Designing a nanobody against a Nocardioides NYN domain protein

The surface in question belongs to an NYN domain-containing protein from Nocardioides. Here a helix runs through a short loop into a strand, presenting charged side chains, hydrophobic ones and exposed backbone to a nanobody of 113 residues.

The target: MVQTALLWDFDNVIVGKAHLRELASTLGALVDSGAPRIAAAHRHRYLAYRLLLSEHGFEVLSGGRRASGADRELLKRGRHLLGLGTRRFVVASNDGRFSALAPPGELQVVTMDPRQVSRRLARAAIDVRVLHIPNVGNRPEG

The starting binder: EVQLVESGGGVVQPGGSLRLSCVASRISIRDVNMAWYRQTPGNQRDWLATIKINGNIYYADSVKGRFTVSRDNAKNTVYLQMNSLRPEDTALYYCRDNIDGYWGQGTLVTVSS

Modelled complex:
């Protein structure tokens, strides 16, 4: 059994407020109930949504006010989890920075629009999956 | 332009074997990560296995030990060897270029007792 964690780049893979609970629920269903679920967001969205995300089992990290702060916190936590034995990550992001977890991590990338996944991230991933959220249109894979 | 064509699907009994092929045109499979997925009616496509550009191969837990991915770069073809097939392996099987996002049209595998 491969130890898996969910990393959610909240600023990058996001939907309108009315659909956010469904996105959180859909992402959470991609990992076992005991698997770590980590989200990170810019300080503004952290403050606005940390409780909602916590209700869905996410540990929420603040990226502060810097544009790359959330990514940095998620990567730091991802590297920590690798040291604890996690080998597979479900990564909700299009951002190529997350390629840094592979190797040794095995990345399953989850996105709302596969055309936006960076080529660097796609090369690092073992799987690229498009999310389908009811009542929120996804772009079809070509 | 780009085409991925799966073949080799069919009807087999439980415990049987099948070998699926995916022939690519207008891309070189050595330059992309190639993957296999399957789909049952009413469900999302499930990832099964990936062979990366560097040749490293990864499997979903549900098929590890029973399915084997290989490729032949000269024939521009990726294979999925499926052994010890079970009724729950019944699905439409797709190959995919996971870098560029191209899908094949699928080949049907039916495992029926």
């Amino acid at each position: 059994m491969v130890q898996t964690a969910l990393l959610w780049d909240f600023d990058n893979v996001i939907v309108g407020k009315a659909h956010l609970r469904e996105l959180a629920s859909t992402l959470g269903a991609l990992v076992d109930s005991g698997a770590p679920r980590i989200a990170a967001a810019h300080r503004h969205r952290y403050l606005a949504y940390r409780l909602l995300l916590s209700e869905h089992g996410f540990e929420v990290l603040s990226g502060g006010r810097r544009a790359s702060g959330a990514d940095r916190e998620l990567l730091k936590r991802g590297r920590h989890l690798l040291g604890l034995g996690t080998r597979r990550f479900v990564v909700a992001s299009n951002d190529g920075r997350f390629s840094a977890l592979a190797p040794p991590g095995e990345l399953q990338v989850v996105t709302m629009d596969p055309r936006q996944v960076s080529r660097r991230l796609a090369r690092a991933a073992i799987d690229v999956r498009v999310l389908h959220i009811p009542n929120v249109g996804n772009r079809p894979e070509g | 332009e780009v085409q991925l064509v799966e073949s080799g699907g069919g009807v087999v009994q439980p415990g049987g074997s099948l070998r699926l092929s995916c022939v690519a045109s207008r891309i070189s499979i050595r330059d992309v990560n190639m993957a296999w997925y399957r789909q049952t009616p009413g469900n999302q496509r499930d990832w099964l296995a990936t062979i990366k550009i560097n040749g490293n191969i990864y499997y979903a837990d549900s098929v590890k030990g029973r399915f084997t991915v290989s490729r032949d770069n000269a024939k521009n073809t990726v294979y999925l060897q499926m052994n010890s097939l079970r009724p729950e392996d019944t699905a439409l099987y797709y190959c995919r270029d996971n870098i560029d996002g191209y899908w094949g049209q699928g080949t049907l595998v039916t495992v029926s007792s």

Structures and outcomes alike are computed rather than measured, with each effect drawn from a comparison of predicted interfaces. Numbering is sequential along each chain and follows no antibody scheme. Every mutation is in the binder and is made on the working design, meaning the best so far.

Q: What do Lys52 to His, Tyr58 to Leu and Asp100 to Glu together do to binding?

A: Predicted binding becomes much weaker. In CDR2, Lys52 hydrogen-bonds to the backbone of target Ala124, and Tyr58 rests against target Glu106 and Ile126. In CDR3, Asp100 forms a salt bridge with target Arg119. The variant cannot be placed reliably, and no single mutation can be blamed.

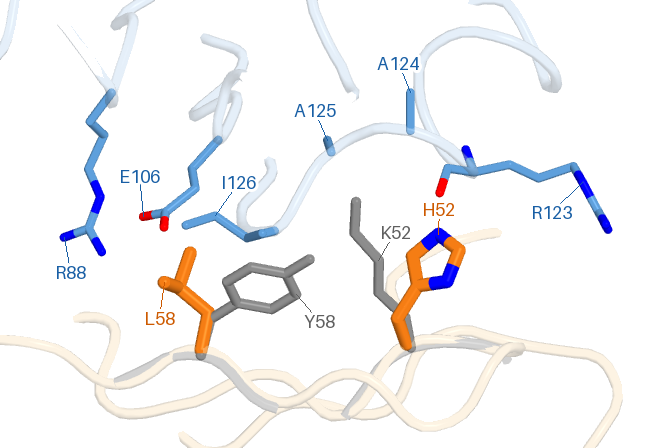
Lys52 to His and Tyr58 to Leu are overlaid on the earlier pose near target Glu106, Ala124 and Ile126, with old side chains gray, new ones orange and target residues blue. Here and below, any dashes link polar atoms that lie close in one sampled model; the text counts only contacts that most of the models share.

Q: Would Tyr58 to Arg alone be expected to raise or lower binding?

A: Lower it, most likely, and sharply, leaving no dependable predicted pose. Arginine might seem a partner for target Glu106, but the tyrosine also covers target Ile126. A flexible, charged side chain is probably a poor substitute on that hydrophobic surface.

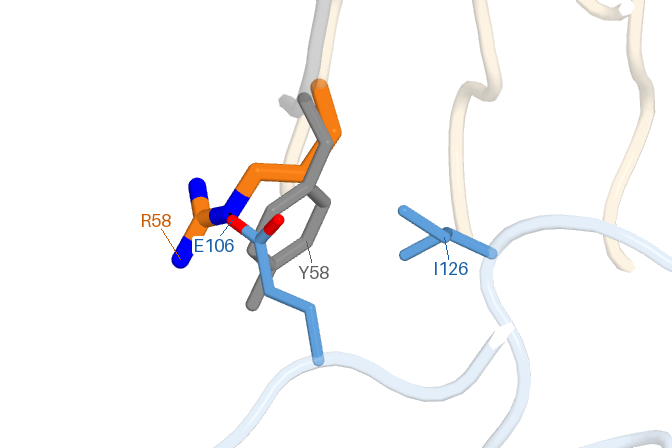
Tyr58 to Arg is shown with target Glu106 and Ile126.

Q: Do Asn33 to Tyr, Ile99 to Leu and Asp100 to Glu weaken or strengthen binding?

A: They greatly weaken it in the prediction, and the binder's placement becomes uncertain. Asn33, in CDR1, hydrogen-bonds to the backbone of target Ala122, Arg123 and Ala125, while Ile99, in CDR3, lies against target Ala122 and Arg123. A bulky ring may not fit where the small amide does, though this design does not isolate it.

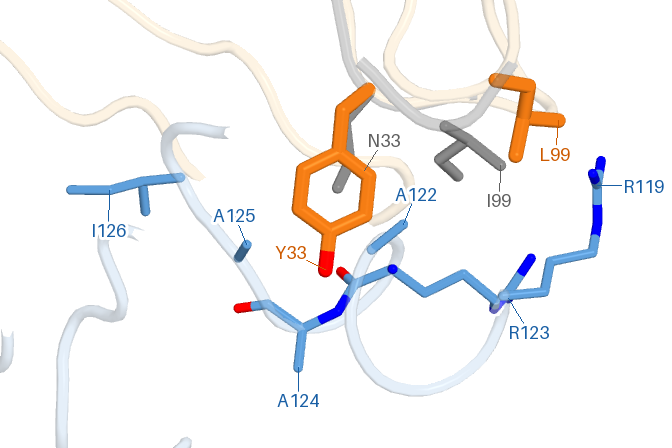
Asn33 to Tyr and Ile99 to Leu are overlaid on the earlier pose near target Ala122, Arg123 and Ala125.

Q: Is combining Tyr58 to Met, Asn98 to Leu, Ile99 to Val and Asp100 to Tyr a gain or a loss?

A: Seemingly a loss, as modelled. Met58 keeps the tyrosine's partners, and Leu98 in CDR3 settles against target Ile126 and Asp127, which the asparagine only grazes. But the shorter Val99 hardly reaches the helix, Tyr100 replaces the salt bridge to target Arg119 with packing, and binder Asn33 loses its bond to target Ala122. The new packing apparently does not repay these losses.

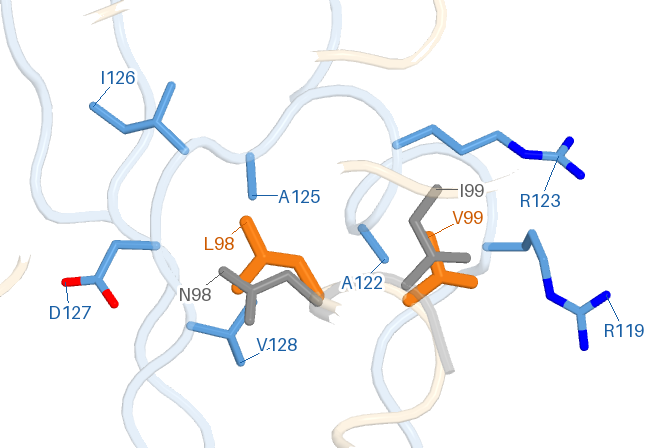
Asn98 to Leu and Ile99 to Val appear beside target Ala122, Arg123, Ile126 and Asp127.

Q: What consequence does Arg96 to Val have?

A: Computed binding becomes weaker. Arg96, in CDR3, hydrogen-bonds to the backbone of target Val128, whereas the short, nonpolar valine makes no lasting contact. Framework Tyr37 picks up a bond to that backbone, but binder Ile99 slips off target Ala122. A long hydrogen-bond donor seems useful here.

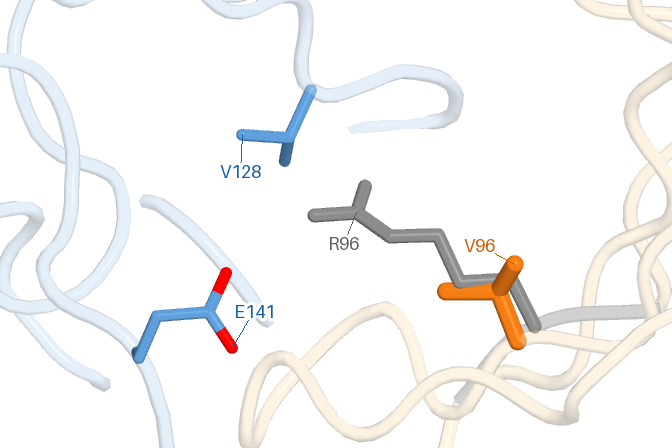
Arg96 to Val is shown with target Val128 and Glu141.

Q: Should we expect Thr50 to Asp to raise or lower binding?

A: Lower it, by a wide predicted margin, with no trustworthy pose. Thr50, in CDR2, both hydrogen-bonds to the backbone of target Ile126 and packs against that residue. Aspartate lacks threonine's methyl group and would probably bury an unpaired charge.

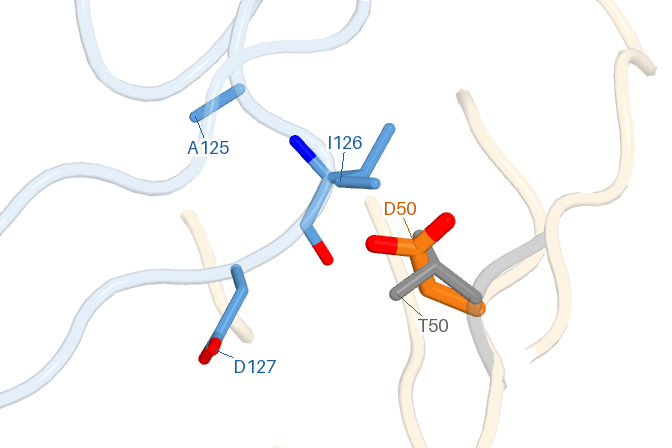
Thr50 to Asp is overlaid on the earlier pose near target Ala125, Ile126 and Asp127.

Q: Do Lys52 to Leu, Arg96 to Lys and Gly101 to Ala weaken or strengthen binding?

A: Neither; predicted binding is about steady. Leu52 trades the bond to target Ala124 for packing against target Ile126, Lys96 preserves the bond to target Val128, and Ala101 in CDR3 just brushes target Pro114. The effects may be small or may cancel. The starting binder remains the working design.

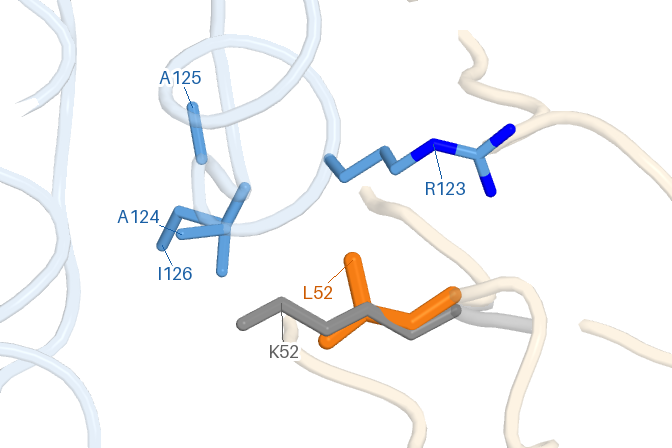
Lys52 to Leu appears beside target Ala124 and Ile126.

Q: Would you call Asn33 to Phe, Tyr58 to Trp, Ile99 to Phe and Asp100 to Ile together a gain or a loss?

A: Seemingly a large loss, with no reliable predicted pose. Phe33 cannot make the amide's hydrogen bonds, Ile100 cannot form a salt bridge, and the larger side chains at 58 and 99 may crowd the target. Any of these could contribute.

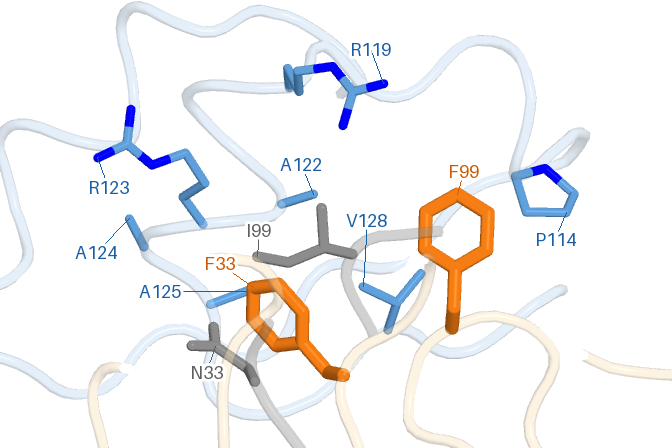
Asn33 to Phe and Ile99 to Phe are shown with target Ala122, Arg123 and Ala125.

Q: What follows from Ile53 to Val, Asn54 to Ser and Asn56 to Asp?

A: Predicted binding becomes stronger, and all three CDR2 mutations enter the working design. The contacts do not explain it: Val53 gives up the isoleucine's packing against target Arg123, and positions 54 and 56 have no persistent contact before or after.

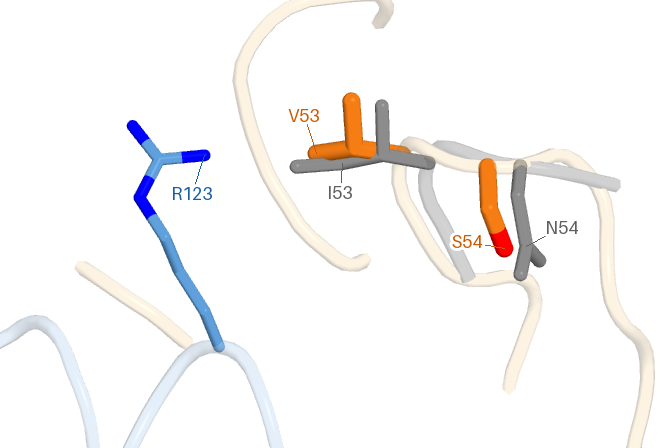
Ile53 to Val and Asn54 to Ser appear with target Arg123.

Q: Would Asp31 to Trp, Asn33 to Trp and Tyr59 to Gln raise or lower binding?

A: Lower it steeply in the prediction, leaving the pose in doubt. Asp31 in CDR1 has no lasting contact, and Tyr59 in CDR2 only skims target Arg88. Suspicion therefore falls on replacing the closely bonded Asn33 with a large ring, though the three change together.

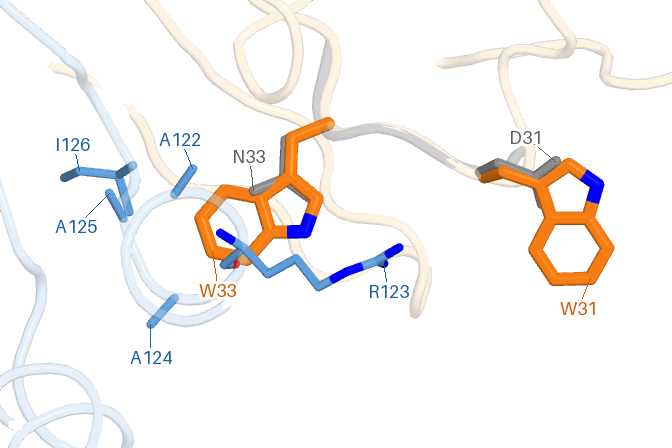
Asn33 to Trp and Asp31 to Trp are overlaid on the earlier pose near target Ala122, Arg123 and Ala125.

Q: Does Gly101 to Leu weaken or strengthen binding?

A: It strengthens modelled binding and joins the working design. Glycine makes no sustained contact, while leucine reaches target Pro114 and Val128. Covering this hydrophobic patch probably supplies the gain.

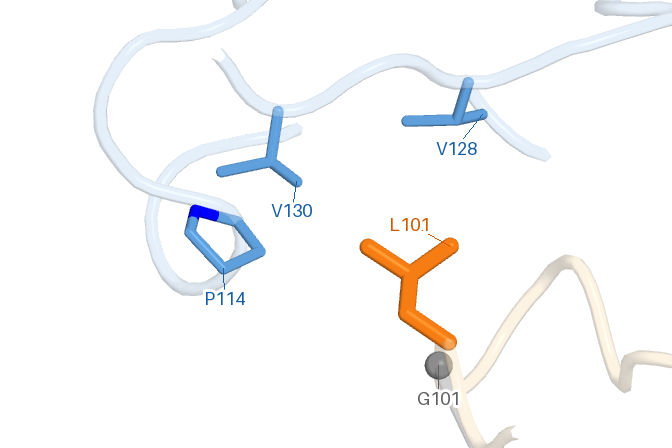
Gly101 to Leu is shown with target Pro114, Val128 and Val130.

Q: Is Asn33 to Ala a gain or a loss, in your view?

A: Seemingly a heavy loss, as computed. The backbone bonds to target Ala122, Arg123 and Ala125 disappear. Since alanine is small and is the only change, this points to the amide's hydrogen bonds themselves, which the aromatic replacements could not reproduce either.

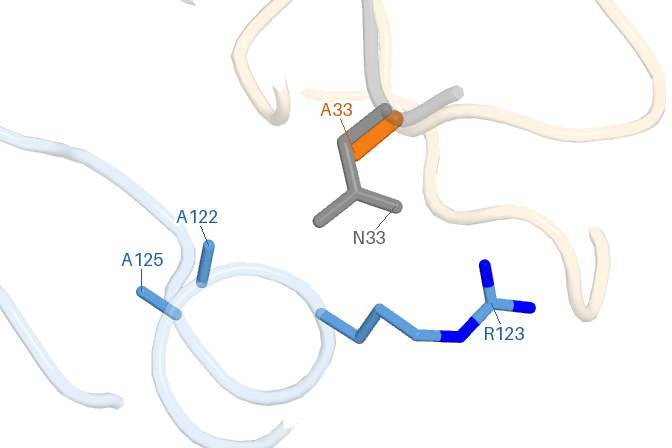
Asn33 to Ala appears beside target Ala122, Arg123 and Ala125.

Q: What consequence does Leu101 to Met have?

A: Essentially none; predicted binding is about unchanged. Methionine covers target Pro114 and Val128 as leucine does, suggesting that either hydrophobic side chain has enough reach. Leu101 stays.

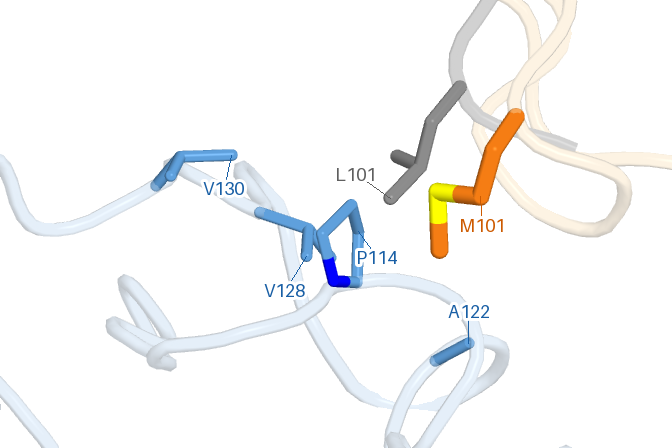
Leu101 to Met is shown with target Pro114 and Val128.

Q: Would Ser28 to Ile, Asp31 to Tyr, Ile99 to Met and Asp100 to Phe be expected to raise or lower binding?

A: Lower it, and by a large computed margin. In CDR1, Ile28 finds no steady partner and Tyr31 only grazes target Arg123. Phe100 leans on target Arg119, which Asp100 now scarcely reaches in the working design, and binder Arg96 gains a salt bridge to target Asp127. Yet target Ala122 loses both its packing from binder position 99 and its bond from Asn33, which may outweigh those additions.

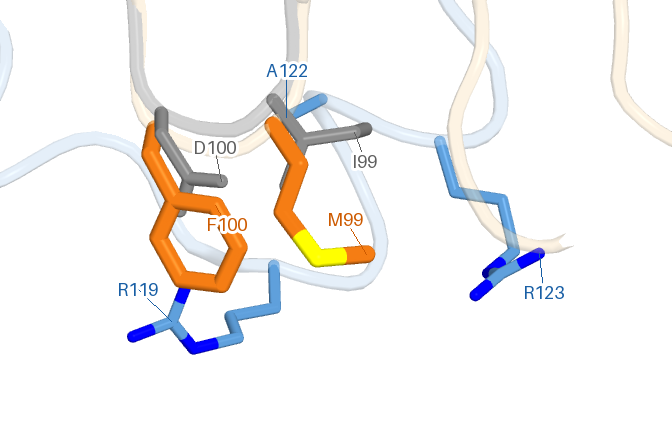
Ile99 to Met and Asp100 to Phe appear beside target Arg119, Ala122 and Arg123.

Q: Do Ser28 to Asp, Asp31 to Thr, Ile57 to Thr and Asp100 to Asn weaken or strengthen binding?

A: They strengthen predicted binding, and all four are kept. Asn100 turns a glancing contact with target Arg119 into a hydrogen bond, and the backbone of binder Tyr59 gains one to target Arg88. Asp28, Thr31 and CDR2's Thr57 have no lasting contacts. Asn100 is thus a plausible contributor, but its effect is not isolated.

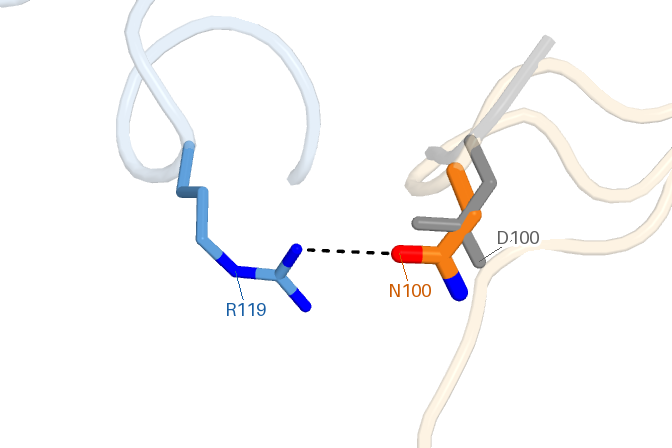
Asp100 to Asn is shown with target Arg119.

This last design is the best overall and is predicted to bind far better than the start. It carries Ser28 to Asp, Asp31 to Thr, Ile53 to Val, Asn54 to Ser, Asn56 to Asp, Ile57 to Thr, Asp100 to Asn and Gly101 to Leu.

The final binder: EVQLVESGGGVVQPGGSLRLSCVASRIDIRTVNMAWYRQTPGNQRDWLATIKVSGDTYYADSVKGRFTVSRDNAKNTVYLQMNSLRPEDTALYYCRDNINLYWGQGTLVTVSS

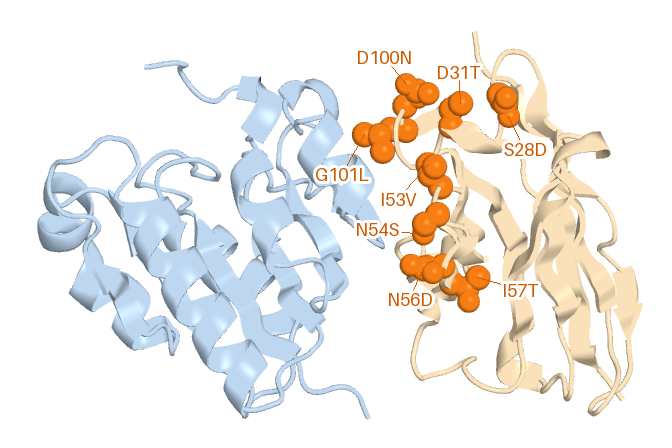
The final complex has the target in pale blue and the binder in pale orange, with side chains that differ from the start as orange spheres.

What, then, does this target want? The predictions favor a binder that hydrogen-bonds to its exposed backbone, using asparagine at 33, threonine at 50 and a long donor at 96, arginine or perhaps lysine. They favor packing from Tyr58 on target Ile126, from Ile99 on the helix, and from leucine or methionine at 101 on target Pro114 and Val128, with a small polar residue at 100 facing target Arg119. Framework Tyr37 and Trp47 also hold the region around target Asp127, though neither is varied. The predictions disfavor replacing Asn33, putting aspartate at 50 or arginine at 58, shortening 96 to valine, and combinations that loosen the hold on target Ala122.